The starting design was a 64-residue minibinder whose two helices lay against a largely helical, glutamate-rich face of its target, an RNA polymerase sigma-70 region 4 domain-containing protein from Eubacteriales.

Target: MSNTLNRIRKYRELLADINEIDIRIQELEEDILGISGQGMEERTGKTYKITSSVEQQAEKLIEKKEQLYREQIIKKRELKRIENAITILTEEERDIMQIVHIEHRKYYVVQEKLKLSYQRVKQLEKQAAKKMEKYIY

Starting design: DRRRRELERLRRLAEAYGRIMDAFARRARDSDDPEEAERARRLYRRFAAAYRRIVERYQRLANQ

A model of the two together, with the target as the first chain:
């Protein structure tokens, strides 16, 4: 299977990864809420001071949040490359990529929809992958 | 409803970030140690950037 097709087949995984990163960011946000309640109300005499421990926790959490955003950006870019590459395909070529490679269904499903032989579907698949190659590289 | 709960969560988060930023601003202003003060200013800026993203998320959801 071509490199282009292998990357297209990861489309649903990319979507799931992006959503998982959103979940992890929300969990971090709950930790940040905890820090703001814990350390911000310490009193020493007449003033409130952030402790060194709270500073270290805040730095760790903001660093991890920033790392998750960077990771998510990379995955979103890959998703956009796949989507853009699909826009240049004919309707039949698009159906093959969607059904077989994005949805991971058997070729007979798209053969029935398009009323084409397996050999013709494979030919169209090869032509589509070739067209997409320069946008997915 | 779920939208109202998320708006409330984002508001609480923005307030938390504000409190953290205020603490780092005070440390940067009050510290006798230049390295400590500079670290506090960097952390203030990093949380300020995150705060702006929270406000943007709130505004987008509120405008739906």
């Amino acid at each position: 299977m071509s490199n282009t097709l292998n990357r297209i087949r990861k489309y649903r995984e990319l979507l799931a990864d992006i959503n998982e990163i959103d979940i992890r960011i929300q969990e971090l946000e709950e930790d940040i809420l905890g820090i703001s309640g814990q350390g911000m109300e310490e009193r020493t005499g007449k003033t409130y001071k952030i402790t060194s421990s709270v500073e270290q926790q805040a730095e760790k959490l903001i660093e991890k949040k920033e790392q998750l955003y960077r990771e998510q950006i990379i995955k979103k870019r890959e998703l956009k490359r796949i989507e853009n590459a699909i826009t240049i395909l004919t309707e039949e070529e698009r159906d093959i990529m969607q059904i077989v490679h994005i949805e991971h269904r058997k070729y007979y499903v798209v053969q029935e929809k398009l009323k084409l032989s397996y050999q013709r579907v494979k030919q169209l698949e090869k032509q589509a992958a070739k067209k997409m190659e320069k946008y997915i590289y | 409803d779920r939208r109202r709960r998320e708006l409330e969560r984002l508001r609480r988060l923005a307030e938390a970030y504000g409190r953290i930023m205020d603490a780092f601003a005070r440390r940067a202003r009050d510290s006798d140690d230049p390295e400590e003060a500079e670290r506090a200013r960097r952390l203030y800026r990093r949380f300020a950037a995150a705060y702006r993203r929270i406000v943007e998320r709130y505004q987008r959801l509120a405008n739906q």

In the middle of the interface, the binder's F24, L43 and F47 covered a patch formed by target I50, E55, A58, E59 and I62. Around them, binder arginines 9, 27, 39, 46 and 57 paired with target glutamates, while Y17 lay against target I32 and hydrogen-bonded to target K65. All structures and outcomes here were computed, and none was tested experimentally. Each design carried one binder substitution and was compared with the template, the best design up to that point.

With F24Y, the predicted association with the target deteriorated. The tyrosine still met target I50 and E55 but lost the phenylalanine's contact with target A58, and binder I20 came away from target S36. The site probably had little room for an added hydroxyl.

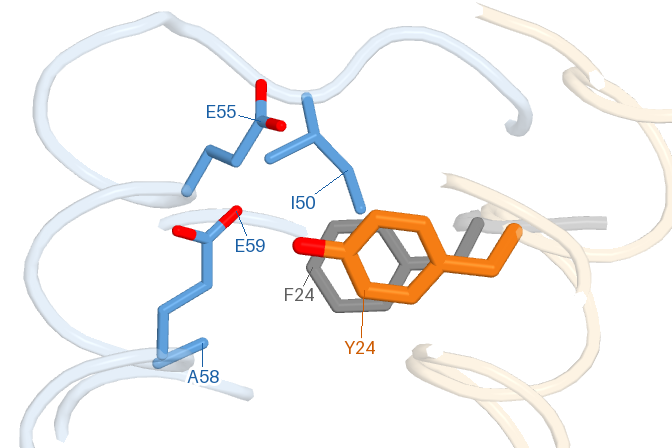
F24Y beside target I50, E55, A58 and E59, with the old side chain gray, the new one orange and target residues blue. Each close-up shows one of several predicted models, with close polar atoms joined by dashes; some don't hold up in repeat predictions, and the text doesn't count them.

Checked in silico, R46N looked like a downgrade. On helix 2, asparagine kept the contact with target I62 but gave up the salt bridges to target E63 and E66. Binder R53 picked up target E66, apparently without making up for the loss of a long cation at this acidic spot.

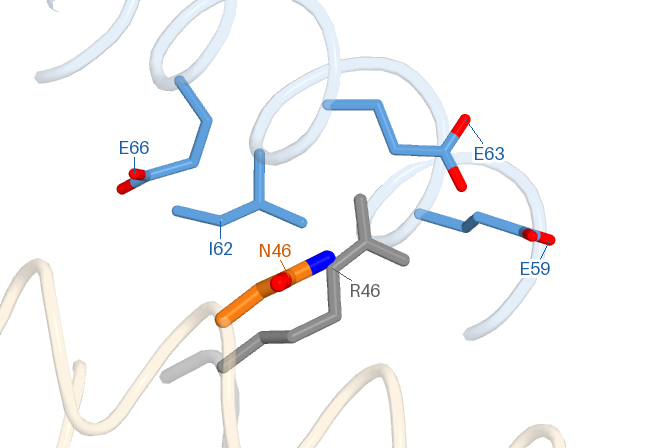
R46N with target E59, I62, E63 and E66.

R27K was predicted to increase affinity. Lysine preserved the packing against target I50 and the salt bridge to target E55, while dropping arginine's hydrogen bond to the I50 backbone. The contacts did not explain the gain. This design became the template.

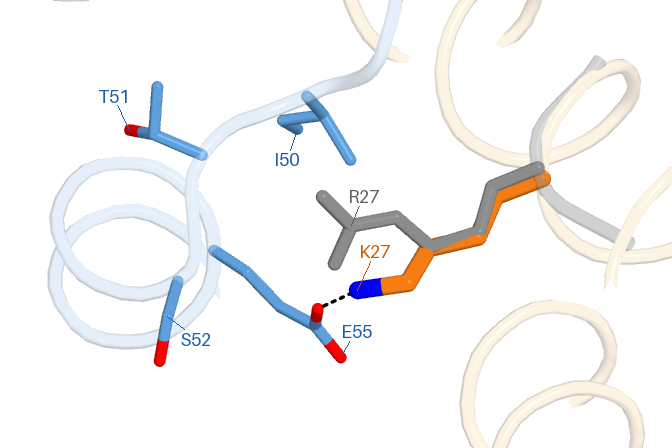
R27K with target I50, T51, S52 and E55.

R39Q brought modelled binding down against the new template. The arginine had rested against target E55 and paired with both E55 and E59, whereas glutamine only hydrogen-bonded to E59. A neutral amide was presumably a poor replacement for a positive charge between these carboxylates.

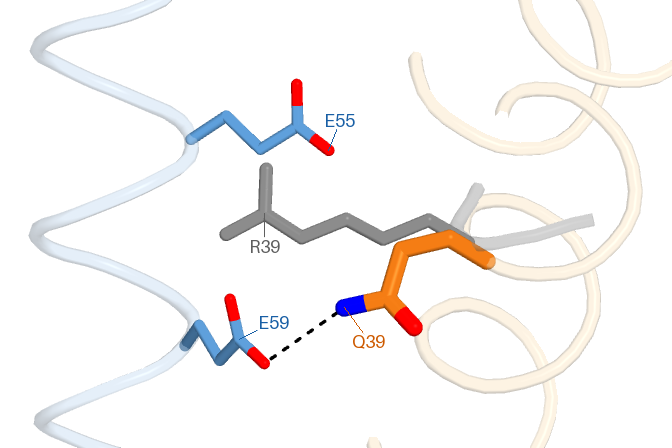
R39Q with target E55 and E59.

K27N seemed to leave predicted affinity intact. Asparagine surrendered the salt bridge to target E55 and the packing against target I50, but touched target K49 and hydrogen-bonded to the I50 backbone. The exchange appeared roughly even, suggesting that charge was optional here. The template kept its lysine.

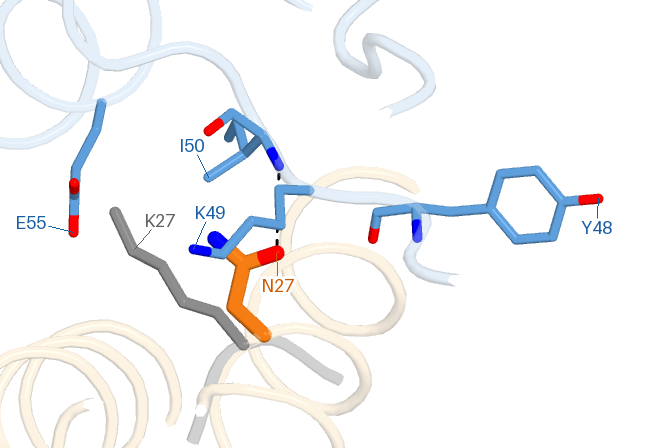
K27N with target Y48, K49, I50 and E55.

With F47L, the computed association deteriorated sharply. Phenylalanine had spanned target A58 and I62, but leucine reached only I62, and binder R39 no longer lay against target E55. Since both side chains are hydrophobic, the size and flat shape of the ring probably mattered.

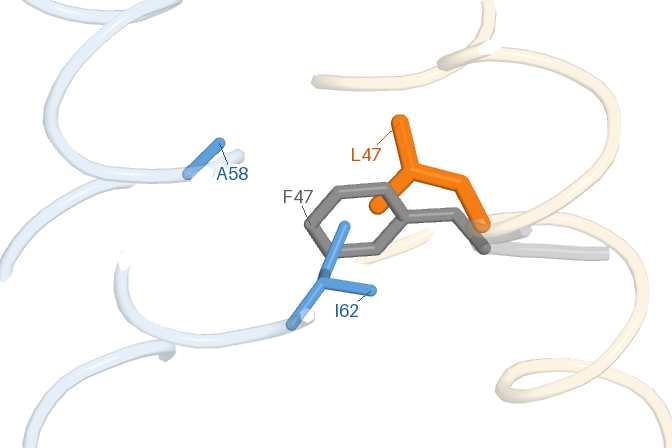
F47L with target A58 and I62.

L43K came out of the calculation as a large downgrade. Leucine had lain across target E55 and E59; lysine made a salt bridge to E59 but left E55. Among other shifts, binder F24 lost target A58. Glutamates have nonpolar stems as well as charged tips, and covering those stems seemed worth more here than an extra ion pair.

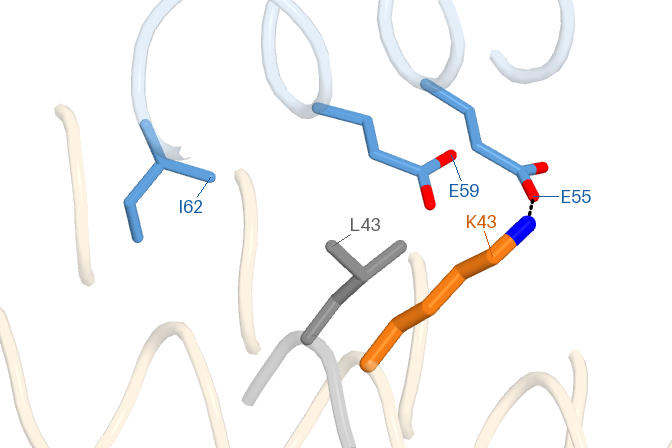
L43K with target E55, E59 and I62.

With R26L, affinity was expected to stay put. This helix 1 position traded a salt bridge to target E41 for nonpolar contact with target Y48. Either interaction seemed to serve about equally, and the arginine was retained.

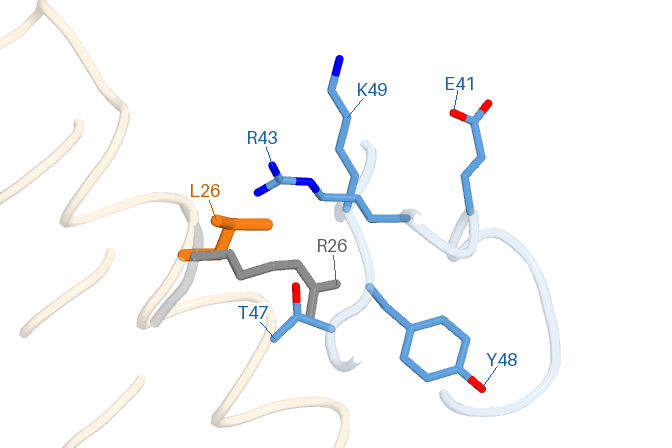
R26L with target E41, R43, T47, Y48 and K49.

F24A sent predicted binding down. Alanine made no lasting contact where the ring had met target I50, E55 and A58. Binder L43 gained contact with target A58, but R39 lost its salt bridges to target E55 and E59. Taken with the tyrosine result, this suggested a site that needed filling, with phenylalanine the closest fit of those tried.

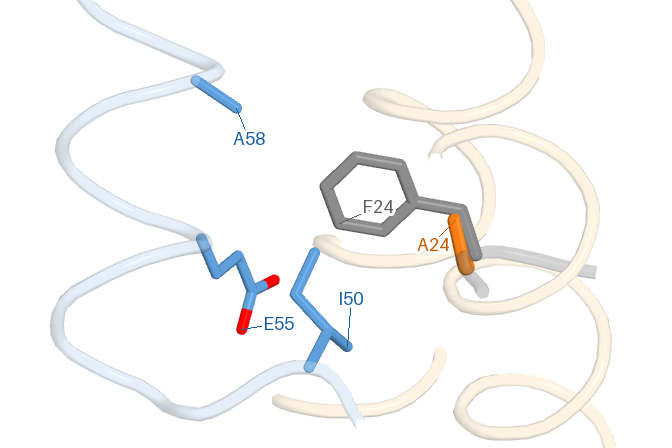
F24A with target I50, E55 and A58.

R46Y diminished modelled affinity considerably. Tyrosine still touched target I62, but the template's salt bridges to target E59, E63 and E66 disappeared. Distant contacts rearranged too, with binder R9 losing target E29 and Y17 losing target K65. As with asparagine, holding I62 without a positive charge appeared insufficient.

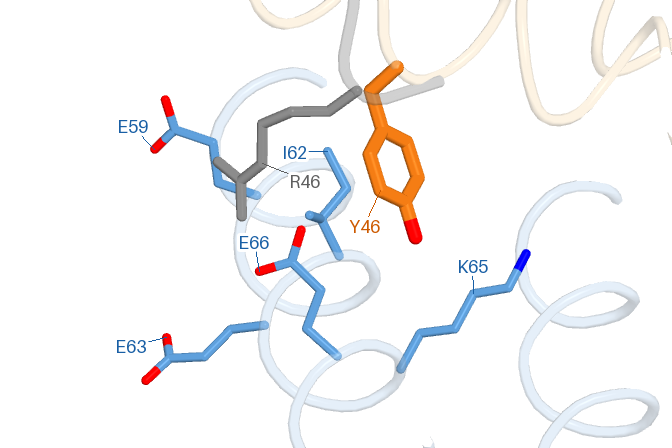
R46Y with target E59, I62, E63, K65 and E66.

With F47K, the predicted association was far poorer. The variant could not be placed reliably on the target, so its contacts could not be read. Replacing the ring over target A58 and I62 with a charged, flexible chain plausibly undermined the nonpolar center of the interface.

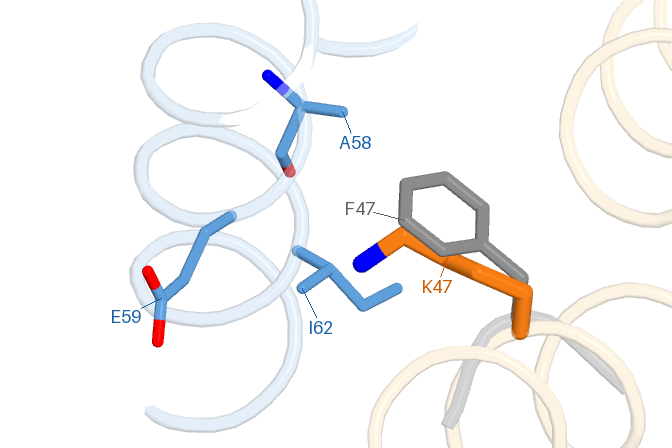
F47K laid onto the template's pose, with target A58, E59 and I62.

In silico, R19Q looked like a wash. Glutamine hydrogen-bonded to target S36 as arginine had, although neighboring binder I20 lost its contact with that serine. A neutral polar partner seemed adequate here, and the template was unchanged.

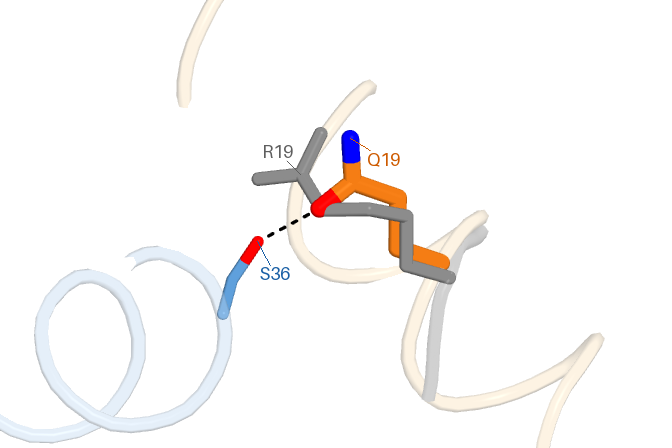
R19Q with target S36.

I54T was predicted to raise affinity. The isoleucine on helix 2 had only grazed target K65, and threonine made no persistent target contact. Binder L13 also lost target L33, and R39 lost its packing against target E55 and its salt bridge to E59, so the contacts offered no explanation for the gain. The substitution was carried forward, giving an R27K/I54T template.

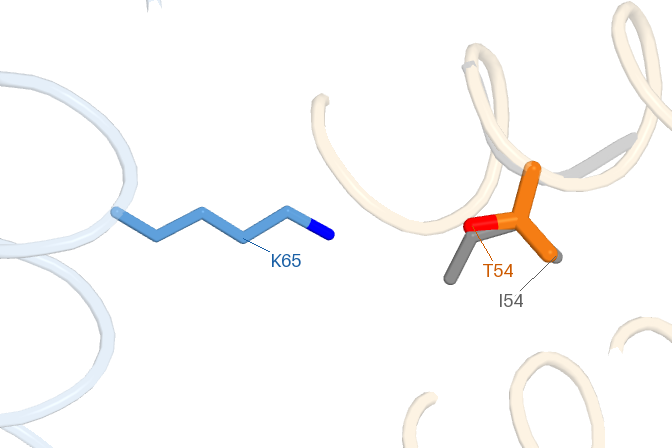
I54T with target K65.

D30W left computed binding flat against that template. Neither aspartate nor tryptophan engaged the target consistently. Binder A23 and F24 gained contact with target M40, while R19 lost its hydrogen bond to the target S36 backbone. The position probably lay too far out for added bulk to help, and the substitution was dropped.

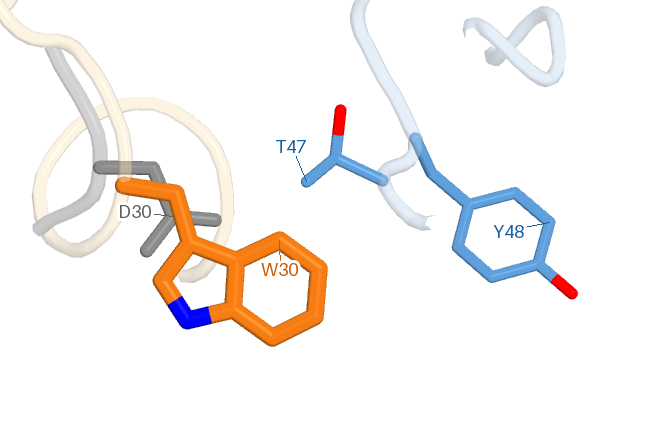
D30W with target T47 and Y48.

R53E seemed to preserve predicted affinity despite reversing a charge. Arginine had leaned on target Y69; glutamate hydrogen-bonded to it and paired with target K65. That lysine probably explained why an acid was tolerated on this otherwise acidic face. The template kept R53.

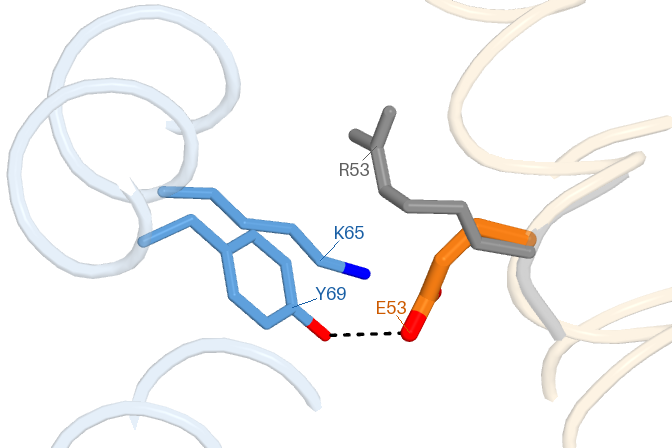
R53E with target K65 and Y69.

With A50F, the modelled association held steady. Alanine had only brushed target I62, whereas phenylalanine spread over target I62, K65, E66 and Y69. The wider contact brought no clear benefit, for reasons the model did not reveal, and alanine stayed.

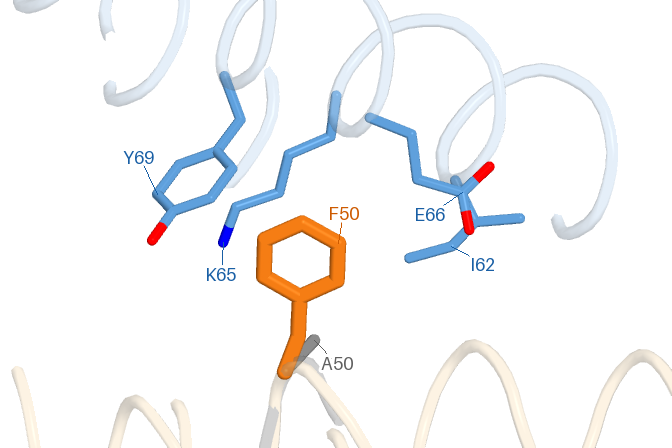
A50F with target I62, K65, E66 and Y69.

The calculation put R9H about level with the template. Early in helix 1, the salt bridge to target E29 became a hydrogen bond to the same residue, and binder L13 gained contact with target I32. A polar partner for E29 appeared sufficient, and the substitution was not kept.

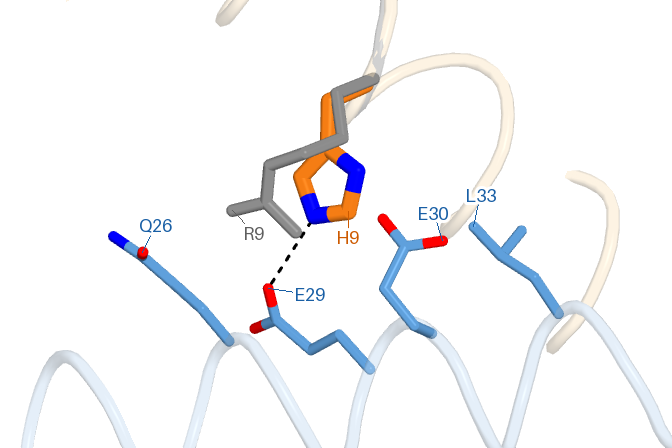
R9H with target Q26, E29, E30 and L33.

With Y17W, affinity was expected to decrease. Tryptophan touched target I32, I62 and K65 but lacked tyrosine's hydrogen bond to K65. Binder A16 also lost target L33, and I20 moved from target I35 and S36 to I32. The bulkier ring may have unsettled helix 1 as well as removing a useful hydroxyl.

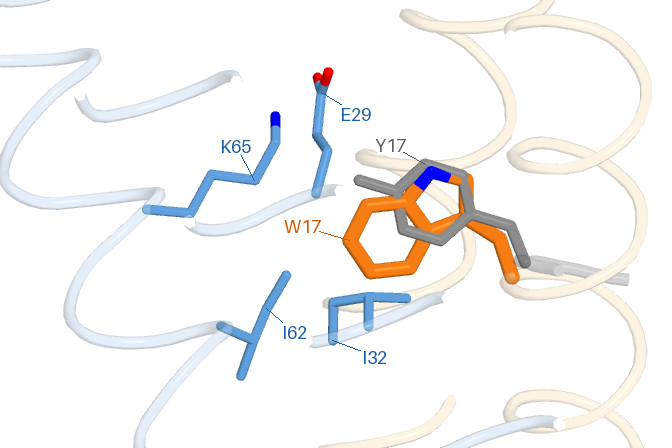
Y17W with target E29, I32, I62 and K65.

F47L, now on the R27K/I54T template, lowered predicted binding. This time leucine held neither target A58 nor I62, and binder R19 lost its hydrogen bond to the target S36 backbone. The penalty was milder than before, but again pointed to a need for the ring.

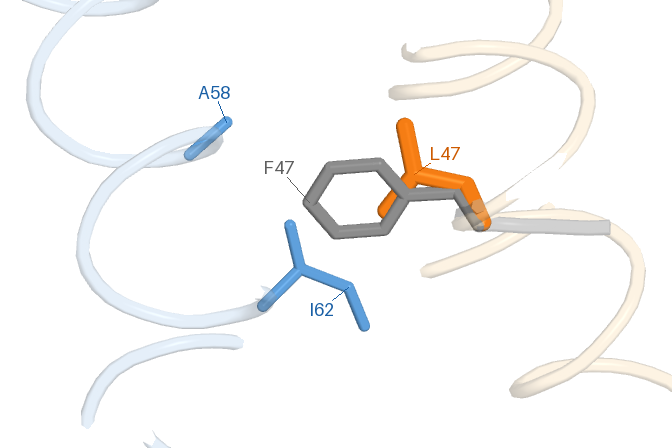
F47L on the R27K/I54T template, with target A58 and I62.

The best design overall was R27K/I54T, which had a confidently modelled interface and was predicted to bind far better than the starting design.

Final design: DRRRRELERLRRLAEAYGRIMDAFARKARDSDDPEEAERARRLYRRFAAAYRRTVERYQRLANQ

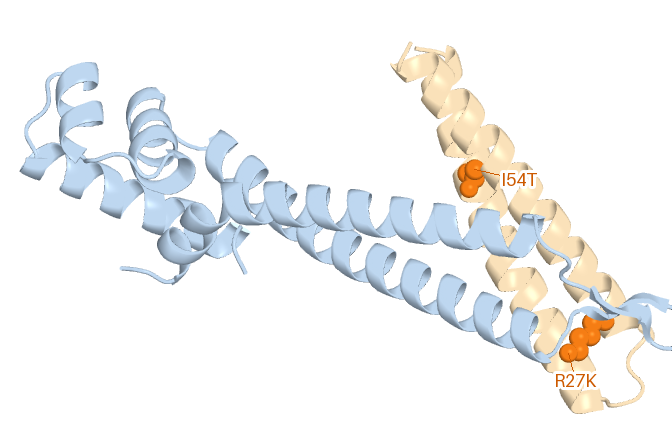
The final complex, with the target pale blue, the binder pale orange and the substituted K27 and T54 side chains as orange spheres.

Taken together, the predictions favored a close-fitting nonpolar center on the binder: F24 against target I50, E55 and A58, F47 over target A58 and I62, and L43 across target E55 and E59. Beside it they favored long cations at binder 39 and 46, facing the target's glutamates from E55 to E66, and tyrosine at binder 17, bridging target I32 and K65. Lysine at binder 27 and threonine at 54 were preferred to the starting residues, though neither gain could be traced to a new contact and asparagine did about as well at 27.

Binder positions 9, 19, 26, 30, 50 and 53 each accepted the replacement tried without a clear predicted gain. The changes to avoid, on these predictions, were shrinking either central phenylalanine, adding a hydroxyl at 24, putting lysine at 43 or 47, neutralizing 39 or 46, and enlarging 17 to tryptophan. For this acidic target, the models favored positive charge around the nonpolar center and penalized it within.